Client: The target is the Staphylococcus transcription elongation factor GreA: MTIIKYNLVKQLHLLKLPGDEEESYQIVGSAEADAFKGKISNESPMAKSLIGKKLEDEVRVPLPNGGEINVKIVNIK

The starting binder is a nanobody, numbered sequentially along the chain: QVQLQESGGGLVQAGGSLRLSCAVSGITSGLGRMYWYRQAPGKQRELVAIIAILVPNAYADSAKGRFTISRDNTKNTVYLQMDNLKPEDTAVYYCNAPRRGVEYWGQGTQVTVSS

The predicted pose of the binder on its target:
């Protein structure tokens, strides 16, 4: 699936489930990663869960602390 | 409506510690991506720390190794633990919560570090 991979330099808008909280990230190569600017490495566990997914998919993603949550892909720009 | 209230500031000697709190009210879901900023007199507001759900916490170079951001979702509160404080950390500290295209800010809490 090329949709999210095609958007490696674009913003992803993710809705945390349950609830209505939204966070925005850009998937980038590892050399460009910068958590301060919301740029996550394409090799990170969260990015690996999202690559290949498309708009409106609900995806189980790992958390930094070892848990998991569900997110919905609500925008890909 | 979302409201943010900072507390925990004060006067402390260099090398000391303070813990700032940011209580968040008016939300219907848990805490999300939250920020601490600071502004010293005559300077631009600068980002100090970021806490998020989906990525690790991040810090400005000036704060790394000395400051720790955390949260307590049962109290809807974000904290900034500041250790080994220096006079250059003197500033008004603000928490910030962008939600649905709107930026919410607290009124700030003064931190003063004497030499």

Consultant: All structures and outcomes here come from computer prediction, and none has been confirmed by experiment.

Client: In the first trial, is the nanobody with L54Y predicted to be a poorer binder than the starting baseline?

Consultant: Yes, a poorer one. L54, in CDR2, rests against the target's L14, E23, Y25, M46, I69 and V71, a mostly hydrophobic patch. Tyrosine may be too bulky or polar for it, though the variant cannot be placed reliably enough to tell.

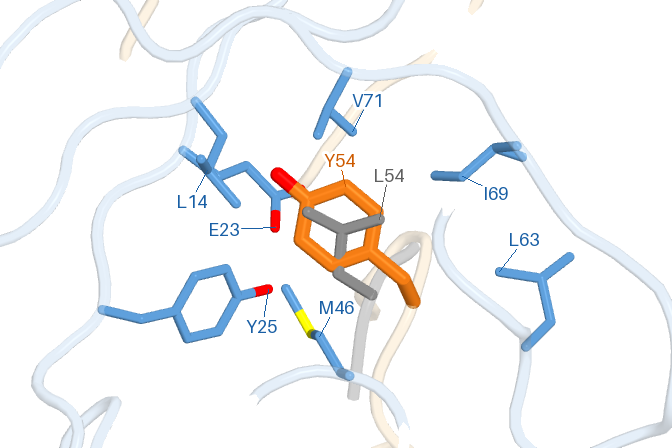
L54Y beside the target's L14, Y25, M46 and V71, with the old side chain gray, the new one orange and target residues blue. These views use one predicted model apiece and draw its polar contacts as dashes; the text goes by what most predictions agree on, which may be fewer bonds.

Client: If R99F went into the binder, would the modelled complex be more or less stable?

Consultant: About equally stable. R99, in CDR3, forms a salt bridge with the target's E21, which phenylalanine cannot do. The new pose is uncertain, but that bridge seems dispensable at this stage.

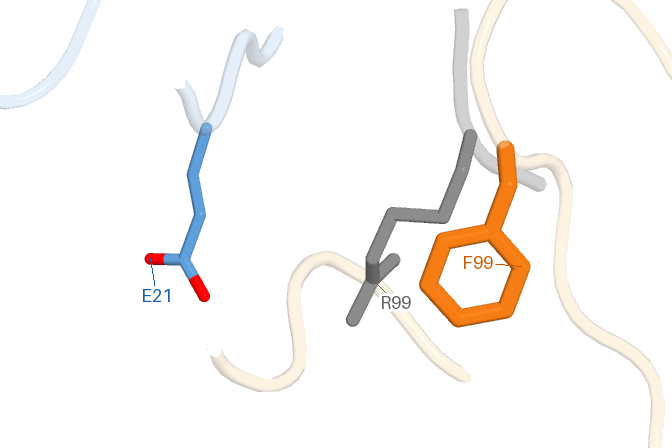
R99F near the target's E21.

Client: For predicted binding, is T28P+R33L+L54I+R100S an upgrade or a downgrade?

Consultant: A downgrade. Besides altering L54, it replaces T28 in CDR1, which grazes the target's D20; R33 in CDR1, which lies against E23; and R100 in CDR3, which forms a salt bridge with D20. No trustworthy pose emerges, and no single mutation can be blamed.

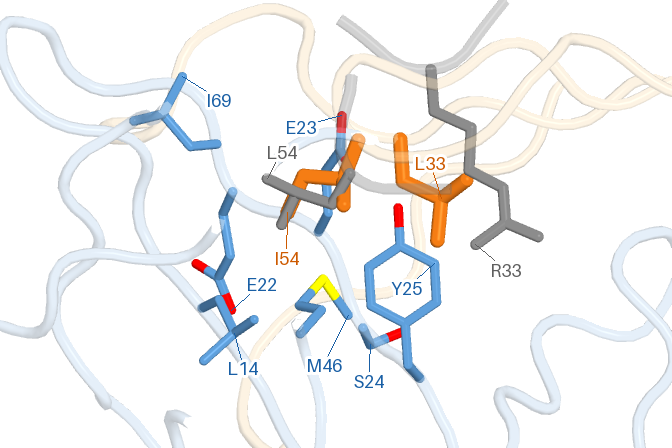
L54I and R33L with the target's L14, E23, Y25 and M46.

Client: Hypothetically, would S29A make the binder worse or better?

Consultant: Neither, by the prediction. S29, in CDR1, only brushes the target's D20 and E21, so its hydroxyl probably contributes little here. Where the alanine would sit is unresolved.

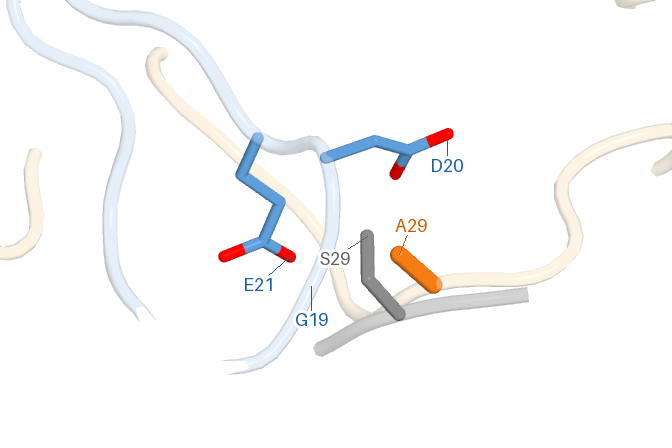
S29A near the target's G19, D20 and E21.

Client: What's the binding verdict on G30E+G32R+R33W+L54V?

Consultant: Unfavorable: weaker predicted binding. Both CDR1 glycines skim the target's E21, and G32 also skims E23. Replacing them and enlarging R33 could crowd the loop, while valine might underfill the hydrophobic patch. Without a dependable pose, these remain guesses.

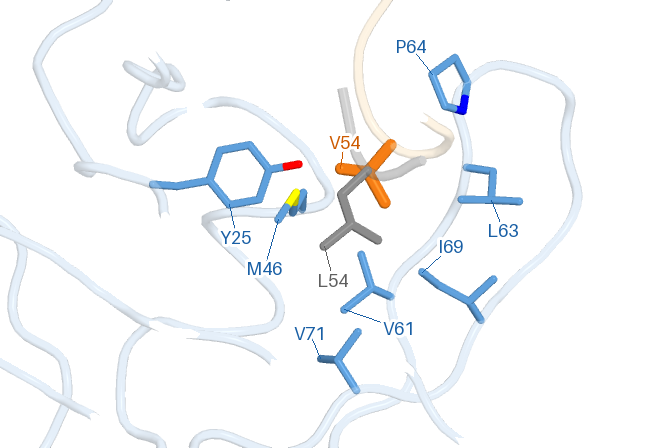
L54V among the target's Y25, M46, I69 and V71.

Client: Does L54N reduce the expected affinity for the target?

Consultant: Yes, it seems to decrease. Asparagine is close to leucine in size, but its polar amide is a poor partner for the target's L14, M46 and V71. The pose is uncertain, yet the result suggests that size alone is not enough.

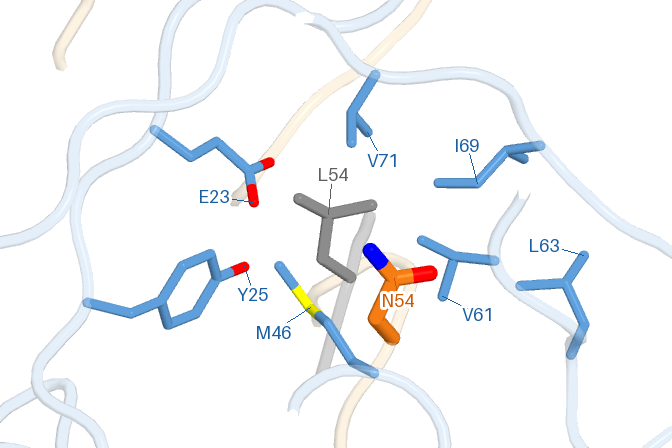
L54N with the target's Y25, M46, I69 and V71.

Client: Is the L54R variant predicted to be a poorer binder than the baseline?

Consultant: Yes, poorer, and it has no reliable pose. Although the target's acidic E23 is nearby, arginine would bring a long, charged side chain to a largely nonpolar surface. Together with tyrosine and asparagine, this points to a need for compact hydrophobic packing.

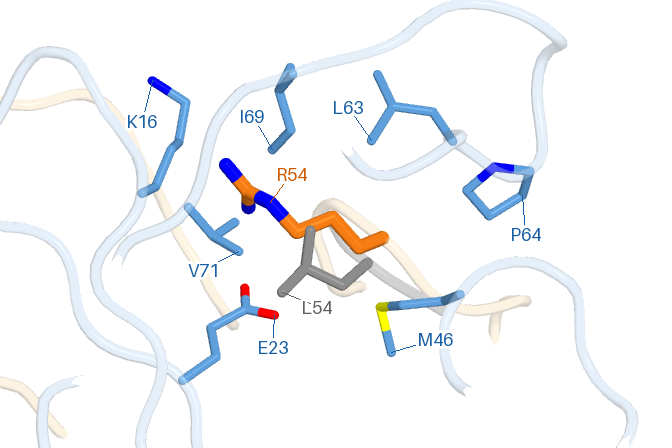
L54R laid onto the earlier design's pose, with the target's K16, E23, M46 and I69.

Client: With R100H, would the modelled complex be more or less stable?

Consultant: About equally stable. R100 packs against the target's D20 and pairs with its charge, which a shorter, mostly neutral histidine is unlikely to reproduce. The variant's contacts are unclear, but this baseline does not appear to depend on that pairing.

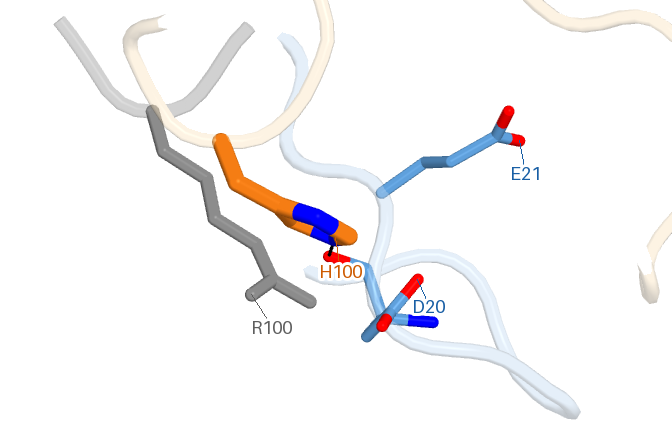
R100H near the target's D20 and E21.

Client: Is R33N+L54M+V55W+P56W an upgrade or a downgrade?

Consultant: A predicted downgrade. In CDR2, V55 sits against the target's Y25 and P56 against its P64. Tryptophans may be too large there, but R33 and L54 change as well, and no convincing pose is available to separate the effects.

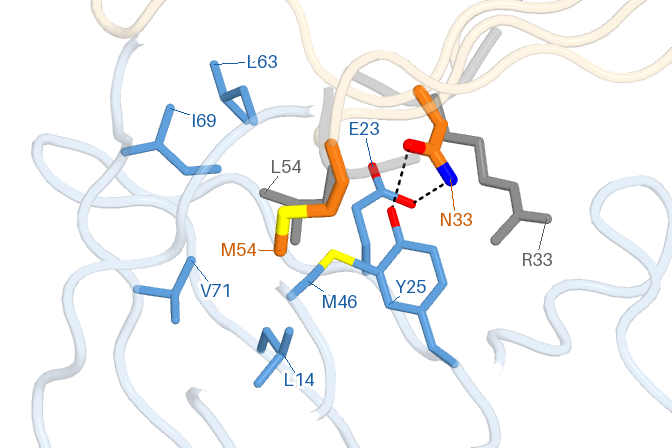
L54M and R33N with the target's L14, E23, Y25 and M46.

Client: Would L31R+A58M+R99Y+R100N make predicted binding worse or better?

Consultant: Neither. In CDR1, L31 hardly reaches the target's E21, whereas R31 makes a salt bridge with D20 and a backbone hydrogen bond with E22. In CDR2, M58 covers the target's A35 and F36 as alanine does, and the binder's Y35 gains a hydrogen bond to F36's backbone. However, Y99 and N100 make no lasting contact, so gains and losses may cancel. The starting design remains the baseline.

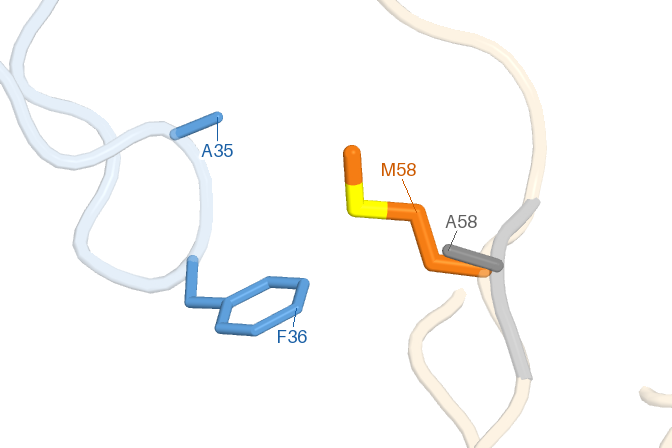
A58M beside the target's A35 and F36, with the old binder laid onto the new pose.

Client: What's the binding verdict on R33Q?

Consultant: Very favorable: much stronger predicted binding. Arginine simply lies against the target's E23. Glutamine keeps that packing, hydrogen bonds to the backbone of S24, and pairs its own backbone with that of E22. A shorter, neutral amide apparently suits this strand better than a positive charge, despite the glutamates.

The binder's I53 also gains packing with the target's E23, R99 a salt bridge with D20, and R100 a backbone hydrogen bond to E22. R33Q joins the baseline.

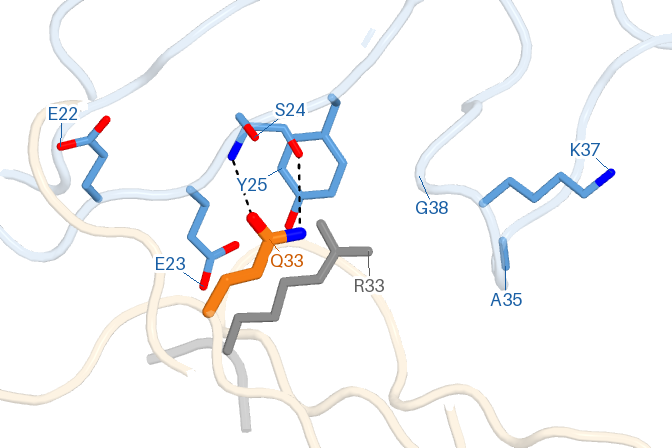
R33Q along the target's E22, E23, S24 and Y25.

Client: Does Q33N+L54Y+A58F+R100K reduce the expected affinity?

Consultant: Yes, it seems to fall sharply, and the pose becomes unreliable. Asparagine may not reach the target's S24 as glutamine does, and L54Y has already fared poorly alone. A58's packing against F36 and R100's bridge to D20 are also at stake, so the cause cannot be isolated.

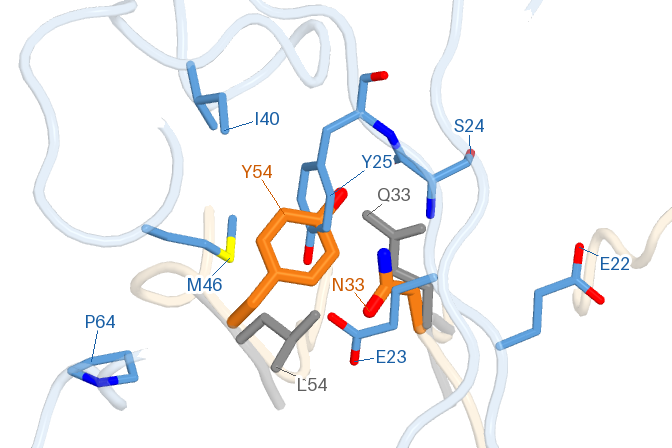
L54Y and Q33N laid onto the earlier design's pose, with the target's E23, S24, Y25 and M46.

Client: Is the S29F variant predicted to be a poorer binder than the baseline?

Consultant: No, a better one. In this baseline S29 hydrogen bonds to the target's D20, whereas phenylalanine only grazes it, so the direct contact does not explain the gain. Elsewhere, Q33 adds a hydrogen bond to the target's Y25, and R99 bonds to D20's backbone and packs against E22. The benefit may come from repositioned loops. S29F is carried forward.

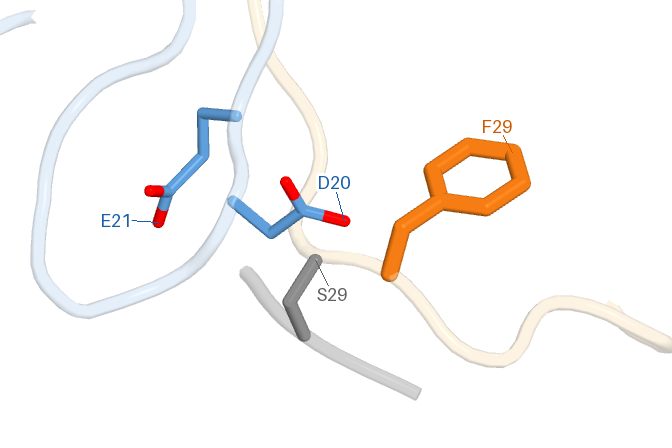
S29F near the target's D20 and E21.

Client: If R100S went in, would the modelled complex be more or less stable?

Consultant: Much less stable. R100 now forms salt bridges with the target's D20 and E22. Serine still hydrogen bonds to E22 but offers no charge. R99 also loses its packing on E22 and its bond to D20's backbone, and Q33 lets go of Y25. Position 100, tolerant in the starting design, now seems to support a wider network.

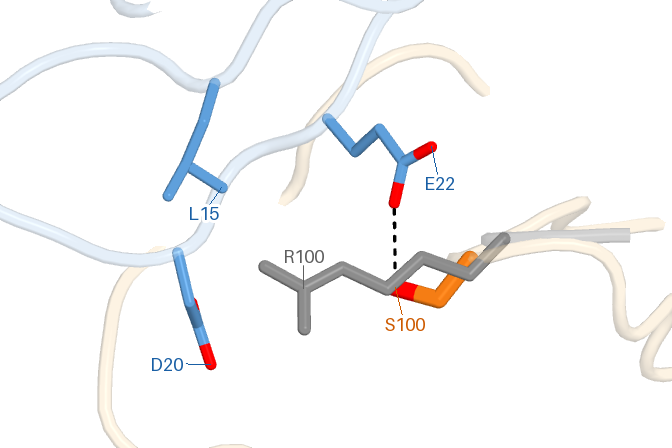
R100S with the target's L15, D20 and E22.

Client: For predicted binding, is L31F an upgrade or a downgrade?

Consultant: A large downgrade. L31 makes only glancing contact with the target's E21, and F31 gains a backbone hydrogen bond to it. But the binder's I53 loses its packing against E21 and E23, and Q33 its bond to Y25. The ring may unsettle more valuable contacts nearby.

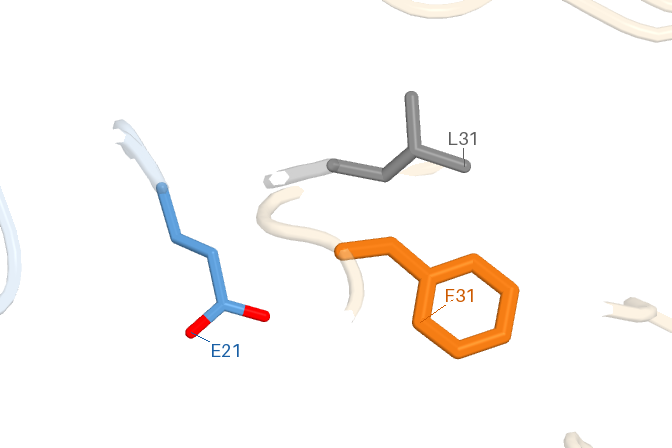
L31F beside the target's E21.

Client: Hypothetically, would R100K make the binder worse or better?

Consultant: Worse, by the prediction. Lysine keeps the charge but holds no steady contact where arginine bridges the target's D20 and E22. The binder's L31 picks up the target's K16, and I53 trades E21 for L63, while Q33 loses its bonds to S24 and Y25. Arginine's broad guanidinium group, with its several hydrogen bond donors, seems to matter beyond its charge.

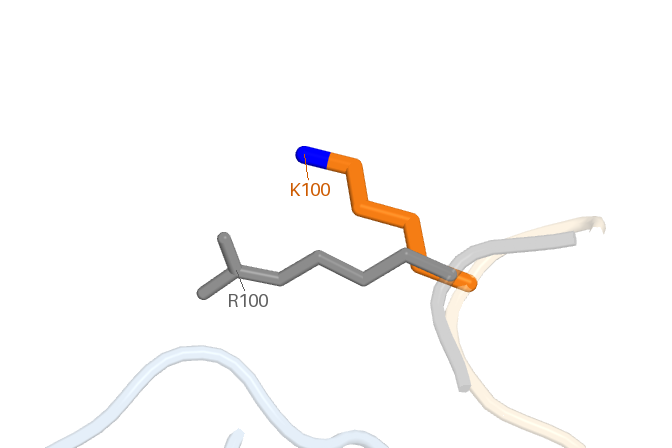
R100K with the old binder laid onto the new pose and no target residue close enough to draw.

Client: What's the binding verdict on I53N+P56D+A58G+R99N?

Consultant: Unfavorable: weaker predicted binding. In CDR2, N53 adds a hydrogen bond to the target's E23 but gives up isoleucine's packing on E21, and D56 still meets P64. G58 loses A35 and scarcely reaches F36, while N99 forfeits the salt bridges to D20 and E22. Lost packing and lost charge are both plausible causes.

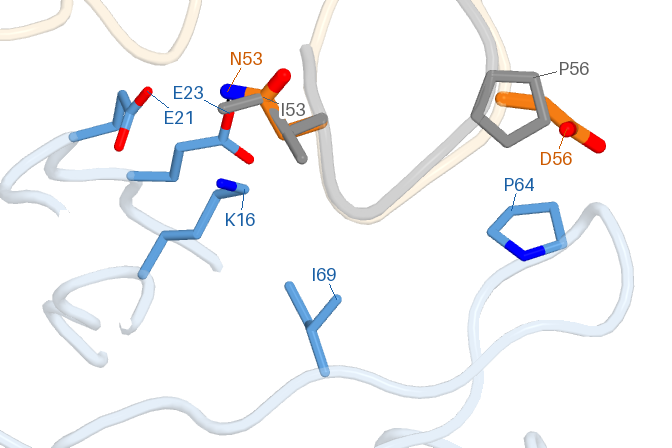
I53N and P56D with the target's K16, E21, E23 and P64.

Client: Does L31F+V55T+A58V+P98E reduce the expected affinity?

Consultant: No, it seems to increase, and this combination becomes the baseline. T55 keeps valine's packing against the target's Y25 and adds a hydrogen bond to it. V58 offers more hydrophobic surface than alanine to A35 and F36. F31 only skims E21, and position 98 in CDR3 has no steady contact before or after. The binder's G32 gains a backbone hydrogen bond with the target's E22, though I53 loses packing on E23.

Positions 55 and 58 are plausible contributors, but neither is changed alone. Since L31F by itself does badly on the same baseline, its partners either outweigh it or alter its effect.

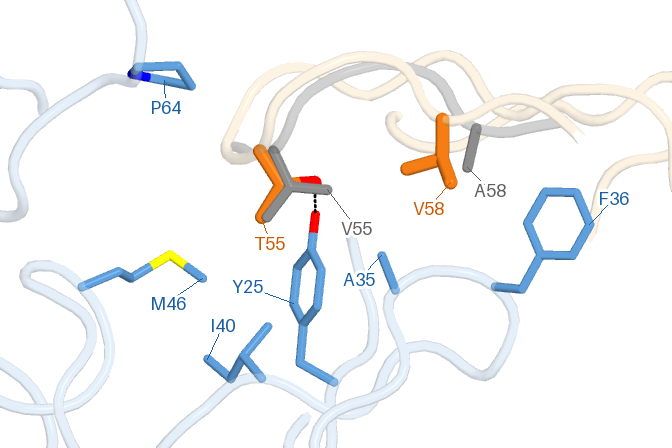
V55T and A58V with the target's Y25, A35 and F36.

Client: Is the R100V variant predicted to be a poorer binder than the baseline?

Consultant: Yes, poorer. R100 packs against the target's E22 and forms a salt bridge with it, while the short, uncharged valine barely makes contact. That fits the serine and lysine results, and the arginine stays.

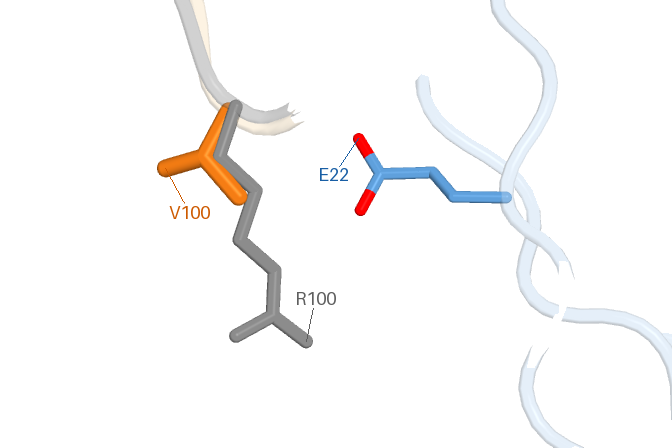
R100V near the target's E22.

Client: Which design comes out best overall?

Consultant: The one carrying S29F+L31F+R33Q+V55T+A58V+P98E, which is predicted to bind far better than the start, with a confidently modelled interface.

Its sequence is: QVQLQESGGGLVQAGGSLRLSCAVSGITFGFGQMYWYRQAPGKQRELVAIIAILTPNVYADSAKGRFTISRDNTKNTVYLQMDNLKPEDTAVYYCNAERRGVEYWGQGTQVTVSS

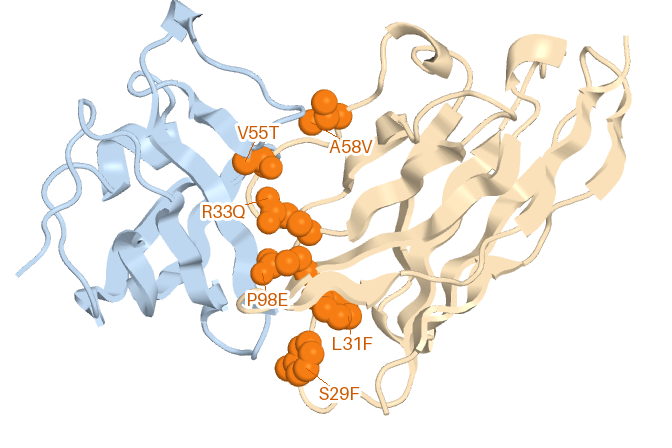
The final complex, with the target pale blue, the binder pale orange and side chains that differ from the start as orange spheres.

Client: So what does this target want from a binder?

Consultant: The predictions favor leucine at binder position 54, against the target's L14, Y25, M46 and V71. Every variant that replaces it does worse, although isoleucine, valine and methionine appear only in combinations. Around it, the binder's I53 packs on the target's K16 and E21, T55 packs on and hydrogen bonds to Y25, and P56 meets P64. The target's F36 draws nonpolar side chains, supplied by V58 and the framework's L47, I50 and A60.

Along the target's strand from E22 to S24, the predictions favor hydrogen bonding, through glutamine at binder position 33, the clearest single gain, and the backbones of G32, I53 and L54. The acidic D20 and E22 are best served by arginines at 99 and 100, with the firmer evidence at 100 once Q33 and F29 are in place. F29 itself appears to help indirectly.

They argue against polar, charged or bulky residues at 54, against replacing R100 in the improved binder even with lysine, and against adding F31 on its own.